Nanobody mutations against a bacterial Xcc1710-like domain-containing protein

The nanobody covers an exposed β-strand of the target, a bacterial Xcc1710-like domain-containing protein, together with the loops around that strand and one face of a nearby helix. This surface mixes hydrophobic side chains with acidic and polar ones. All structures and binding effects described here come from calculation rather than experiment.

Target sequence: MKFNQERDFTSYTIRAYSPGAINITLPAILEADEPQPVEVRTLTRSCIVSPKQLIEDWPPSHLDELLAEHLQAIMALAPEVVLLGTGKTLDFPAAEILAELTSRQIGVEVMDTAAACRTYNILMNEGRNVVAGLINPAEQGTPSMPRRHRAR

Starting nanobody: QVQLVESGGGLVQAGDSLRLSCAASGRTLGTYSMGWFRQALGKEREFVAVIESSGGDTYYTDSVKGRFTISRDNAKNTVYLQMNSLKPEDTAVYYCARVLTVYDIDNPRGFVYIYWGQGTQVTVSS

The two are predicted to dock like this:
């Protein structure tokens, strides 16, 4: 059986998702075909993920907090397609928010955050410039409080 | 909708200090990183300083490190830029902005600017 070919080590990849924790695999440089340790960053807040860029501190914790100004951060990454992860369950943004995205002639897919993580990896591996806005609420009953994570 | 108003600019001599303020109305600034950038006449806007959300880490462009200090007072919904040891090359319009930090595989850390104010002029004479 043939080995699967090289993974895309030059792109951000979503390794795992659970509510309150999105594990992002950082790009690595392969050296002489030897395996390298995989570096993983855990994000505890909402984020925007694309193949070449990561924004860890996306403000909306719930879909009902999503505003047009938050979409500007997604658009600044020049997406070919946008995935909107709506949190634990599928929900739809306010009509005026959705209309603003679709009026820009960018493909937009709305799904729960778990599905968005899986779909992101598929589209990223196809070489698409996919930008995923992933709403990641805190655990039930816990106030949404920013947790500082140093990007390294 | 957030409105950002810069103040504290003026005409000063080289070696002087100024403190810029950026007041926000509307939503609190505590959920966003905030930054200062500047534009000299005939030049592109350039990053000056960023303070991360929740009173976090600070970042400065090389030409201002050790001279400028960014800070915030979330109770007053205000961000400050303390500018010490001013030089003529610091002459510019200074803008504050709401920013998000962008980590990039191929490039140094960047910032996406969501909003910025009208700006305040700083002029440093020799």
């Amino acid at each position: 059986m043939k080995f699967n070919q090289e993974r895309d080590f030059t792109s951000y990849t979503i390794r795992a998702y659970s509510p309150g924790a999105i594990n992002i695999t950082l790009p690595a440089i392969l050296e002489a075909d030897e395996p390298q340790p995989v570096e993983v960053r855990t994000l505890t807040r909402s984020c925007i993920v694309s193949p070449k860029q990561l924004i860890e501190d996306w403000p909306p914790s719930h879909l009902d907090e999503l505003l047009a100004e938050h979409l500007q951060a997604i658009m600044a990454l020049a997406p070919e397609v946008v995935l909107l992860g709506t949190g634990k369950t599928l929900d739809f943004p306010a009509a005026e928010i959705l209309a603003e995205l679709t009026s820009r002639q960018i493909g937009v897919e709305v799904m729960d955050t778990a599905a968005a993580c899986r779909t992101y990896n598929i589209l990223m591996n196809e070489g698409r410039n996919v930008v995923a806005g992933l709403i990641n609420p805190a655990e039930q009953g816990t106030p949404s409080m920013p947790r500082r994570h140093r990007a390294r | 909708q957030v409105q950002l108003v810069e103040s504290g600019g003026g005409l000063v001599q080289a070696g002087d200090s100024l403190r810029l303020s950026c007041a926000a109305s509307g939503r609190t600034l505590g959920t966003y990183s905030m930054g200062w950038f500047r534009q000299a006449l005939g030049k592109e806007r350039e990053f000056v300083a960023v303070i991360e959300s929740s009173g976090g880490d600070t970042y400065y462009t090389d030409s201002v490190k050790g001279r400028f200090t960014i800070s915030r007072d979330n109770a007053k919904n205000t961000v400050y830029l303390q500018m010490n040891s001013l030089k003529p090359e610091d002459t510019a319009v200074y803008y504050c902005a709401r920013v998000l930090t962008v980590y990039d595989i191929d490039n140094p850390r960047g910032f996406v600017y969501i909003y910025w104010g009208q700006g305040t002029q700083v002029t440093v004479s020799s």

Residues are numbered sequentially along each chain, not by an antibody scheme. The starting design binds through CDR3. Its Tyr103 and Ile105 form backbone hydrogen bonds with target Leu54 and Lys52, while its Leu100, Val102 and Asp104 meet target Gln53, Ile55 and Pro59. Binder Val112 and Tyr115 reach the helix. Each round mutates the incumbent, the best design so far, and is compared with it.

1. Tyr103→Phe in CDR3 is predicted to stabilize the complex. Phenylalanine keeps the backbone hydrogen bond to target Leu54 and still lies against Leu54 and Glu56, so the hydroxyl appears dispensable. Elsewhere, binder Arg98 gains a salt bridge to target Asp57, and binder Tyr115 gains packing and a hydrogen bond with target His70. The benefit may come from these adjustments or from having one less polar group to desolvate. This design becomes the incumbent.

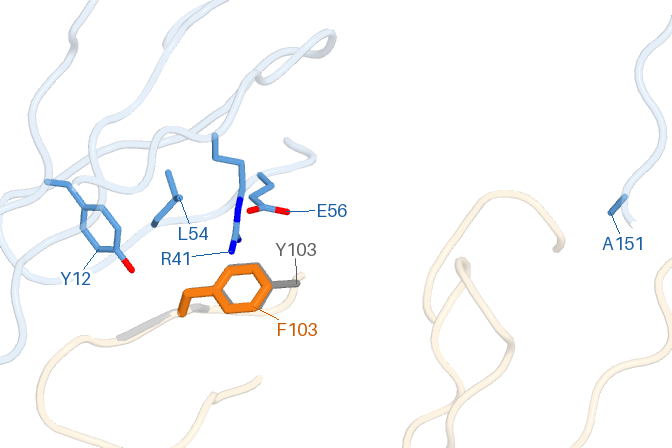
Tyr103→Phe, with the old side chain in gray, the new one in orange and target residues, including Tyr12, Arg41, Leu54 and Glu56, in blue. Only one of the repeated predictions is pictured each time, with dashes for its possible hydrogen bonds; some don't hold up in repeat predictions, and the text doesn't count them.

2. Glu52→Arg/Val102→Leu is predicted to be strongly deleterious. In the incumbent, Glu52 in CDR2 has no lasting contact with the target, whereas Val102 in CDR3 rests on target Gln53 and Ile55. The mutant cannot be placed reliably on the target, so there are no new contacts to interpret, and neither mutation can be singled out.

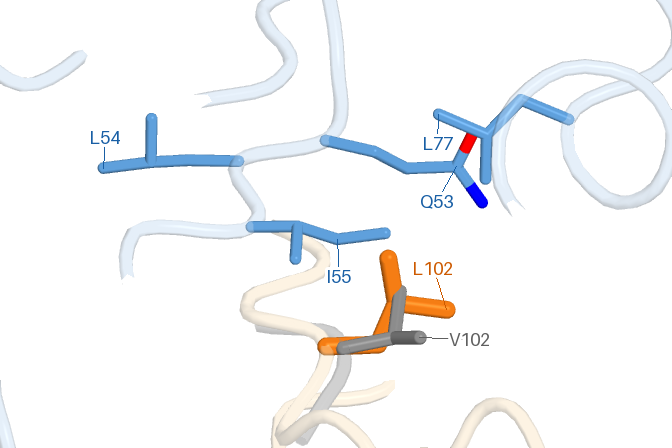
Val102→Leu beside target Gln53, Leu54, Ile55 and Leu77.

3. With Ile105→Val in CDR3, predicted affinity decreases. Isoleucine touches target Thr10, Tyr12, Pro27 and Lys52. Valine, one carbon smaller, keeps the backbone hydrogen bond to Lys52 and most of the packing but no longer reaches Thr10. Binder Tyr115 also loses target His70, so the cost may lie in a wider adjustment of the loop as much as in the missing carbon.

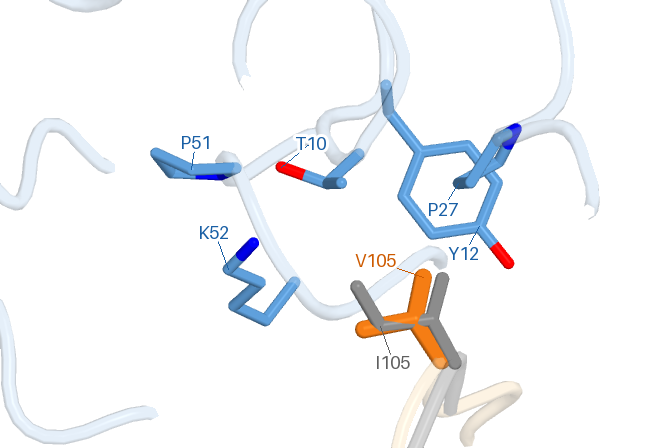
Ile105→Val among target Thr10, Tyr12, Pro27, Pro51 and Lys52.

4. Val102→Leu alone has a large negative predicted effect. Leucine still meets target Gln53 and Ile55, but the surrounding contacts change. Binder Arg98 loses its salt bridge to target Asp57, binder Ile105 leaves target Tyr12, and binder Ile114 moves from target Pro59 to Ala73. A plausible reading is that compact, β-branched valine suits this strand-like stretch, while the longer leucine displaces the loop.

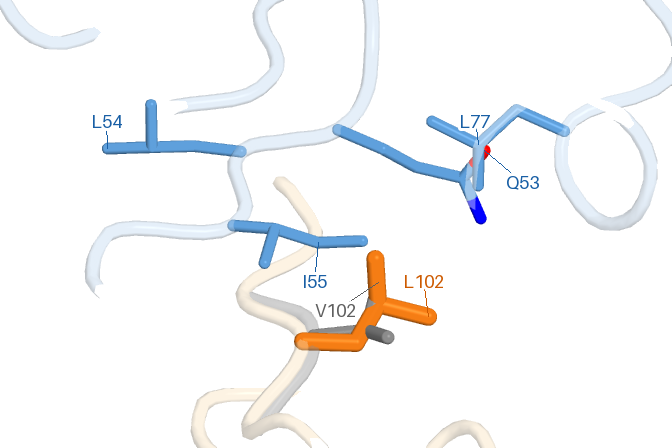
Val102→Leu near target Gln53, Leu54, Ile55 and Leu77.

5. Thr101→Lys/Ile105→Val is predicted to destabilize the complex greatly. Binder Thr101, in CDR3, only grazes target Leu54 and Ile55, and lysine adds just a glancing approach to Asp57. Val105 keeps target Pro27 and Lys52 but loses Thr10 and Tyr12. The links from binder Arg98 to target Asp57 and from binder Tyr115 to target His70 also disappear. The drop exceeds that for Val105 alone, which suggests that lysine adds a cost.

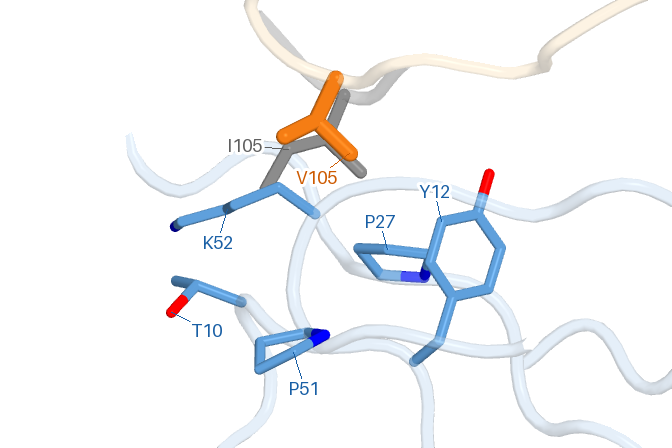
Ile105→Val with target Thr10, Tyr12, Pro27, Pro51 and Lys52.

6. For Val102→Leu/Ile105→Val, predicted affinity falls sharply. Leu102 retains target Gln53 and Ile55, while Val105 loses Thr10 and Tyr12. Binder Arg98 switches from target Asp57 to Glu69, and binder Val112 and Ile114 lose target Ala73 and Pro59, respectively. New contacts from binder Tyr32 to target Pro59 and from binder Leu100 to target Asp57 do not compensate. Shrinking one side chain evidently fails to make room for enlarging the other.

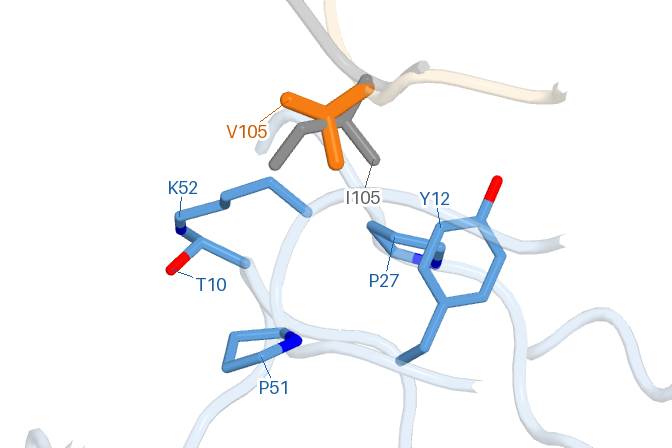
Ile105→Val facing target Thr10, Tyr12, Pro27 and Lys52.

7. Thr101→Lys/Val102→Leu is far inferior by the computed score. Both positions keep their target neighbors, with Lys101 skimming Leu54 and Ile55, and Leu102 resting on Gln53 and Ile55. Farther away, binder Arg98 trades target Asp57 for Glu69, binder Ile114 leaves target Pro59, and binder Tyr115 loses its hydrogen bond to target His70. Leu102 is costly by itself, so the share due to lysine is unclear.

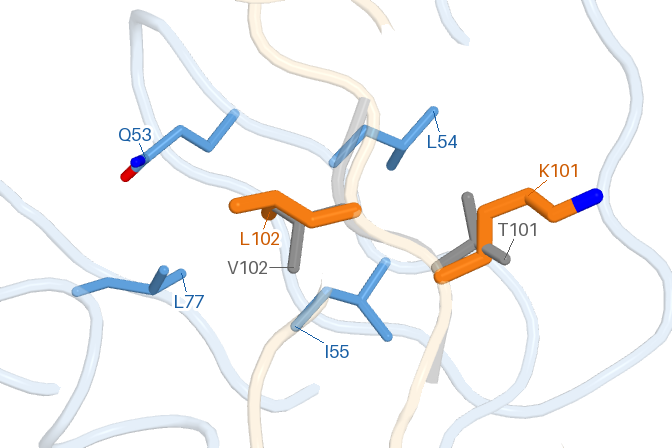
Thr101→Lys/Val102→Leu with target Gln53, Leu54, Ile55 and Leu77.

8. The predicted effect of Glu52→Arg/Arg109→Gly is negative. Neither binder position, in CDR2 and CDR3 respectively, holds a steady target contact beforehand. Arg52 brushes target Asp57 without forming a salt bridge, and Gly109 stays clear of the target. The backbone of binder Phe103 gains a hydrogen bond to target Tyr12, but the Arg98 salt bridge, the Ile114 contact with target Pro59 and the Tyr115 hydrogen bond are lost. The two mutations cannot be separated here.

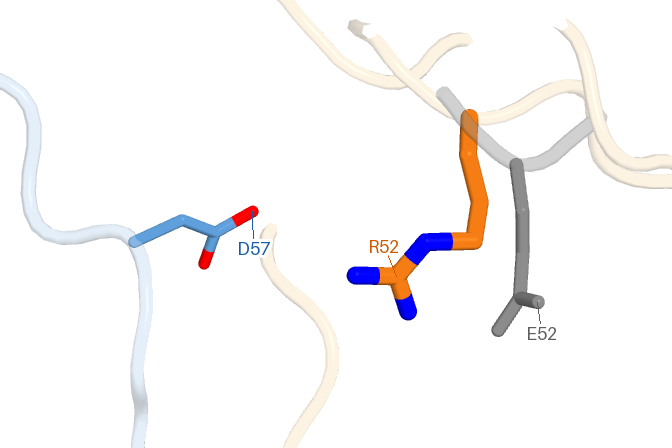
Glu52→Arg near target Asp57.

9. Ile105→Val/Asp106→Arg is predicted to be highly deleterious. Binder Asp106, in CDR3, lies at the fringe of target Lys52, whereas arginine makes no lasting contact. The nanobody shifts, and Val105 retains only target Pro27, losing even the backbone hydrogen bond to Lys52. Binder Arg98 and Ile114 move to target Glu69 and Ala73, respectively. Replacing a negative charge with a positive one near a lysine may help push this end of the loop away.

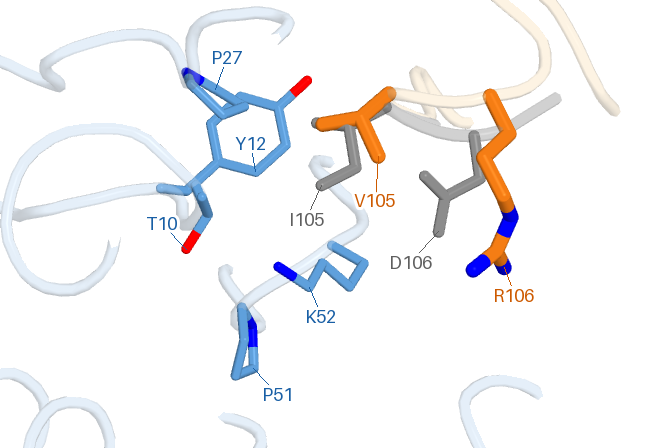
Ile105→Val/Asp106→Arg with target Thr10, Tyr12, Pro27, Pro51 and Lys52.

10. Thr101→Lys by itself causes a large decrease in predicted affinity. Like threonine, lysine makes only marginal contact with target Leu54 and Ile55, and its approach to Asp57 yields no salt bridge. Binder Arg98 loses Asp57, Ile114 moves from target Pro59 to Ala73, and Tyr115 loses its hydrogen bond to target His70. The direct contacts do not explain the drop, but β-branched threonine may help hold CDR3 in shape.

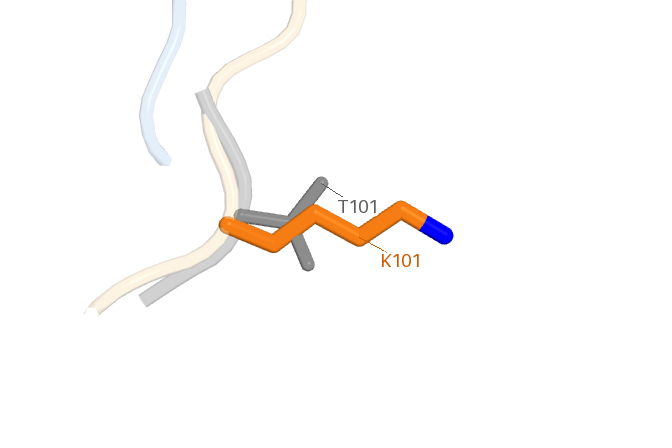
Thr101→Lys, with no target residue close enough to be drawn.

11. Arg98→Lys in CDR3 is predicted to destabilize the complex severely. The charge is conserved, but lysine pairs with target Glu69 instead of Asp57, and the nanobody shifts. Binder Ile105 loses target Tyr12, and binder Tyr115 loses target His70. Positive charge alone is apparently insufficient, and the reach or broad guanidinium group of arginine may help position the loop.

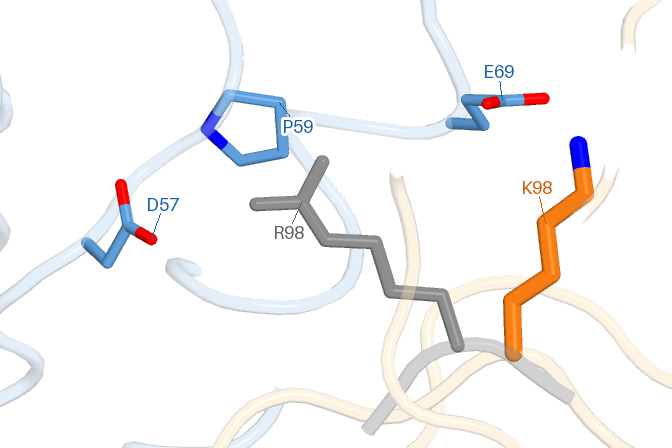
Arg98→Lys with target Asp57, Pro59 and Glu69.

12. Leu29→Ile/Val102→Leu lowers predicted affinity. Binder position 29, in CDR1, has no steady target contact with either side chain. Leu102 again sits on target Gln53 and Ile55, while the Arg98 salt bridge, the Ile114 contact with target Pro59 and the Tyr115 hydrogen bond disappear. The penalty is milder than for Leu102 alone, although the contacts do not show why.

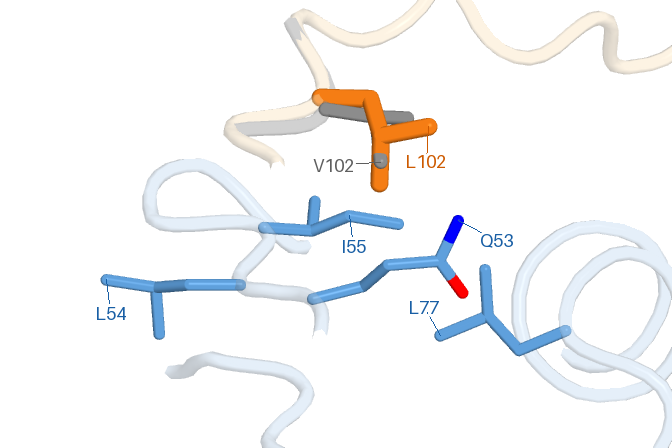
Val102→Leu alongside target Gln53, Leu54, Ile55 and Leu77.

13. Phe103→Arg has a strongly negative predicted effect. Arginine keeps the backbone hydrogen bond to target Leu54, forms a salt bridge with Glu56 and touches Tyr12. However, it gives up the ring's packing against Leu54 and Glu56 and brings its charge close to target Arg41. Binder Tyr32 gains target Pro59, but binder Arg98, Ile105 and Ile114 all lose contacts. Lost packing and charge repulsion probably outweigh the new salt bridge.

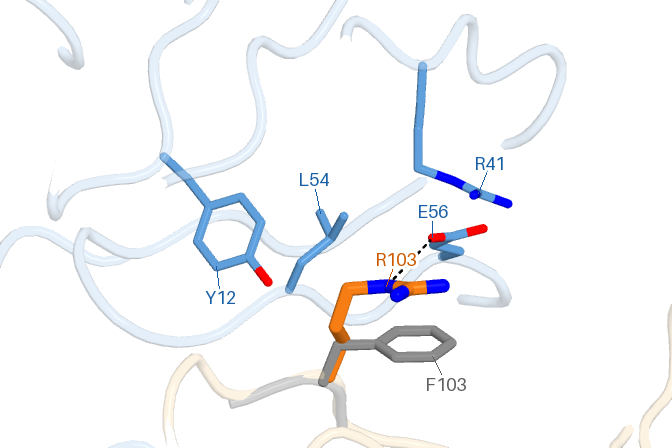
Phe103→Arg among target Tyr12, Arg41, Leu54 and Glu56.

14. With Leu100→Val in CDR3, the modelled complex is greatly destabilized. Leucine lies against target Ile55 and Pro59, whereas the valine variant has no dependable binding position. Valine is probably too short to cover this hydrophobic patch, although no new contacts are available to check that idea.

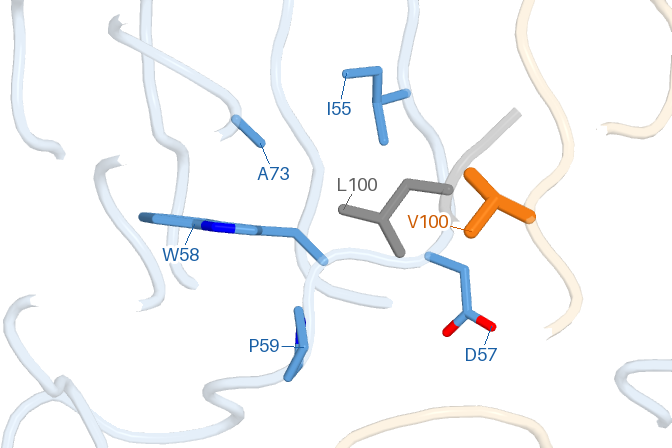
Leu100→Val with target Ile55, Asp57, Trp58, Pro59 and Ala73.

15. Tyr32→Glu/Tyr113→Pro is predicted to be beneficial. Neither binder position, in CDR1 and CDR3 respectively, makes steady target contact before or after. The salt bridge from binder Arg98 to target Asp57 is lost, as is the packing of binder Tyr115 against target His70, so the contacts do not account for the gain. Proline might stiffen CDR3, but neither mutation is tested alone. This design becomes the incumbent, carrying Phe103 forward.

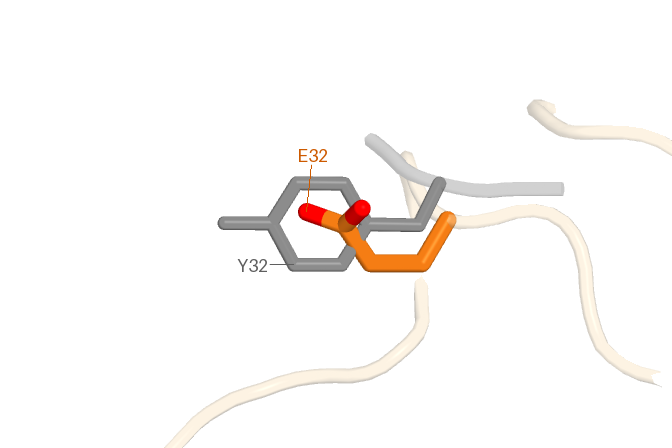
Tyr32→Glu, with no target residue near enough to be drawn.

16. Ile105→Ser is predicted to be roughly neutral. Serine keeps the backbone hydrogen bond to target Lys52 and the contact with Pro27, but loses the packing against Tyr12 and Lys52 as the nanobody shifts. On this background a large hydrophobic side chain seems optional, perhaps because the backbone provides the anchor. The incumbent keeps Ile105.

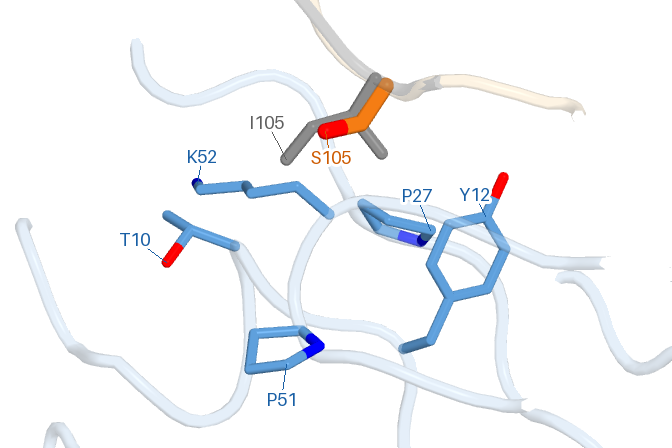
Ile105→Ser beside target Thr10, Tyr12, Pro27, Pro51 and Lys52.

17. Predicted affinity decreases with Ile105→Val/Tyr115→Asp. Val105 preserves the incumbent's contacts with target Tyr12, Pro27 and Lys52. Binder Tyr115, in CDR3, lies against target Glu69 and hydrogen-bonds to His70, whereas aspartate does neither and puts a negative charge near Glu69. Binder Ile114 also leaves target Pro59. Repulsion is a plausible contributor, but valine is unfavorable alone in round 3 and may share the cost.

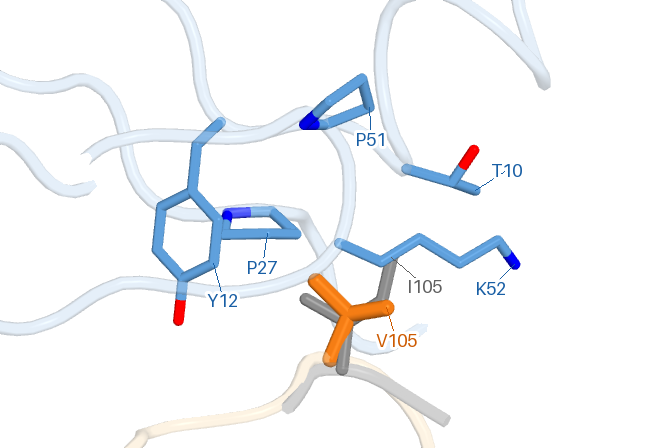
Ile105→Val near target Thr10, Tyr12, Pro27 and Lys52.

The best design overall comes from round 15 and carries Tyr32→Glu/Tyr103→Phe/Tyr113→Pro. It is predicted to be far superior to the start, with moderate confidence in the modelled interface. Its framework Gln1 hydrogen-bonds to target Glu69, and its Arg98 lies near the like-charged target Arg45.

Final nanobody: QVQLVESGGGLVQAGDSLRLSCAASGRTLGTESMGWFRQALGKEREFVAVIESSGGDTYYTDSVKGRFTISRDNAKNTVYLQMNSLKPEDTAVYYCARVLTVFDIDNPRGFVPIYWGQGTQVTVSS

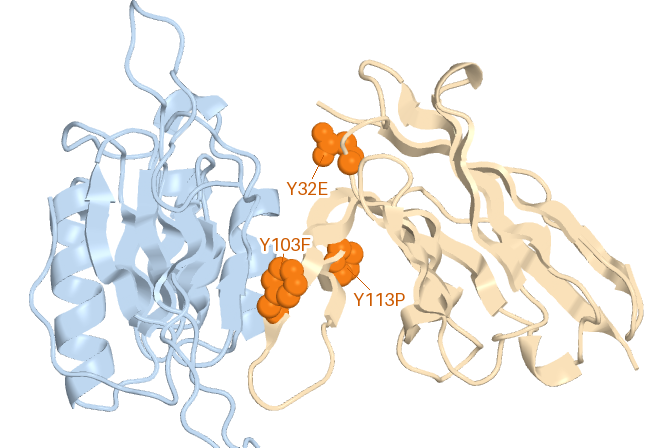
The final complex, with the target in pale blue, the binder in pale orange and the side chains that differ from the start as orange spheres.

The predictions favor a CDR3 that runs along the target's strand, with backbone hydrogen bonds from binder positions 103 and 105 to target Leu54 and Lys52. They favor leucine at 100 over target Ile55 and Pro59, threonine at 101, compact valine at 102 and phenylalanine at 103. Position 105 is less clear: isoleucine does better than valine, yet serine is tolerated on the final background. Arginine is preferred to lysine at 98, although its salt bridge to target Asp57 is dispensable. Glu32 and Pro113 are favored as a pair.

Binder Asp104 hydrogen-bonds to target Gln53, Val112 covers target Ala73 and Ala76, and Ile114 meets target Pro59, but none of these positions is varied. Tyr115 provides a ring and a hydrogen-bonding group for target Glu69 and His70.

The predictions disfavor shortening Leu100, lengthening Val102, and placing lysine at 101 or arginine at 103. With less certainty, because these mutations appear only in pairs, they also disfavor a positive charge at binder position 106 near target Lys52 and a negative charge at 115 near target Glu69.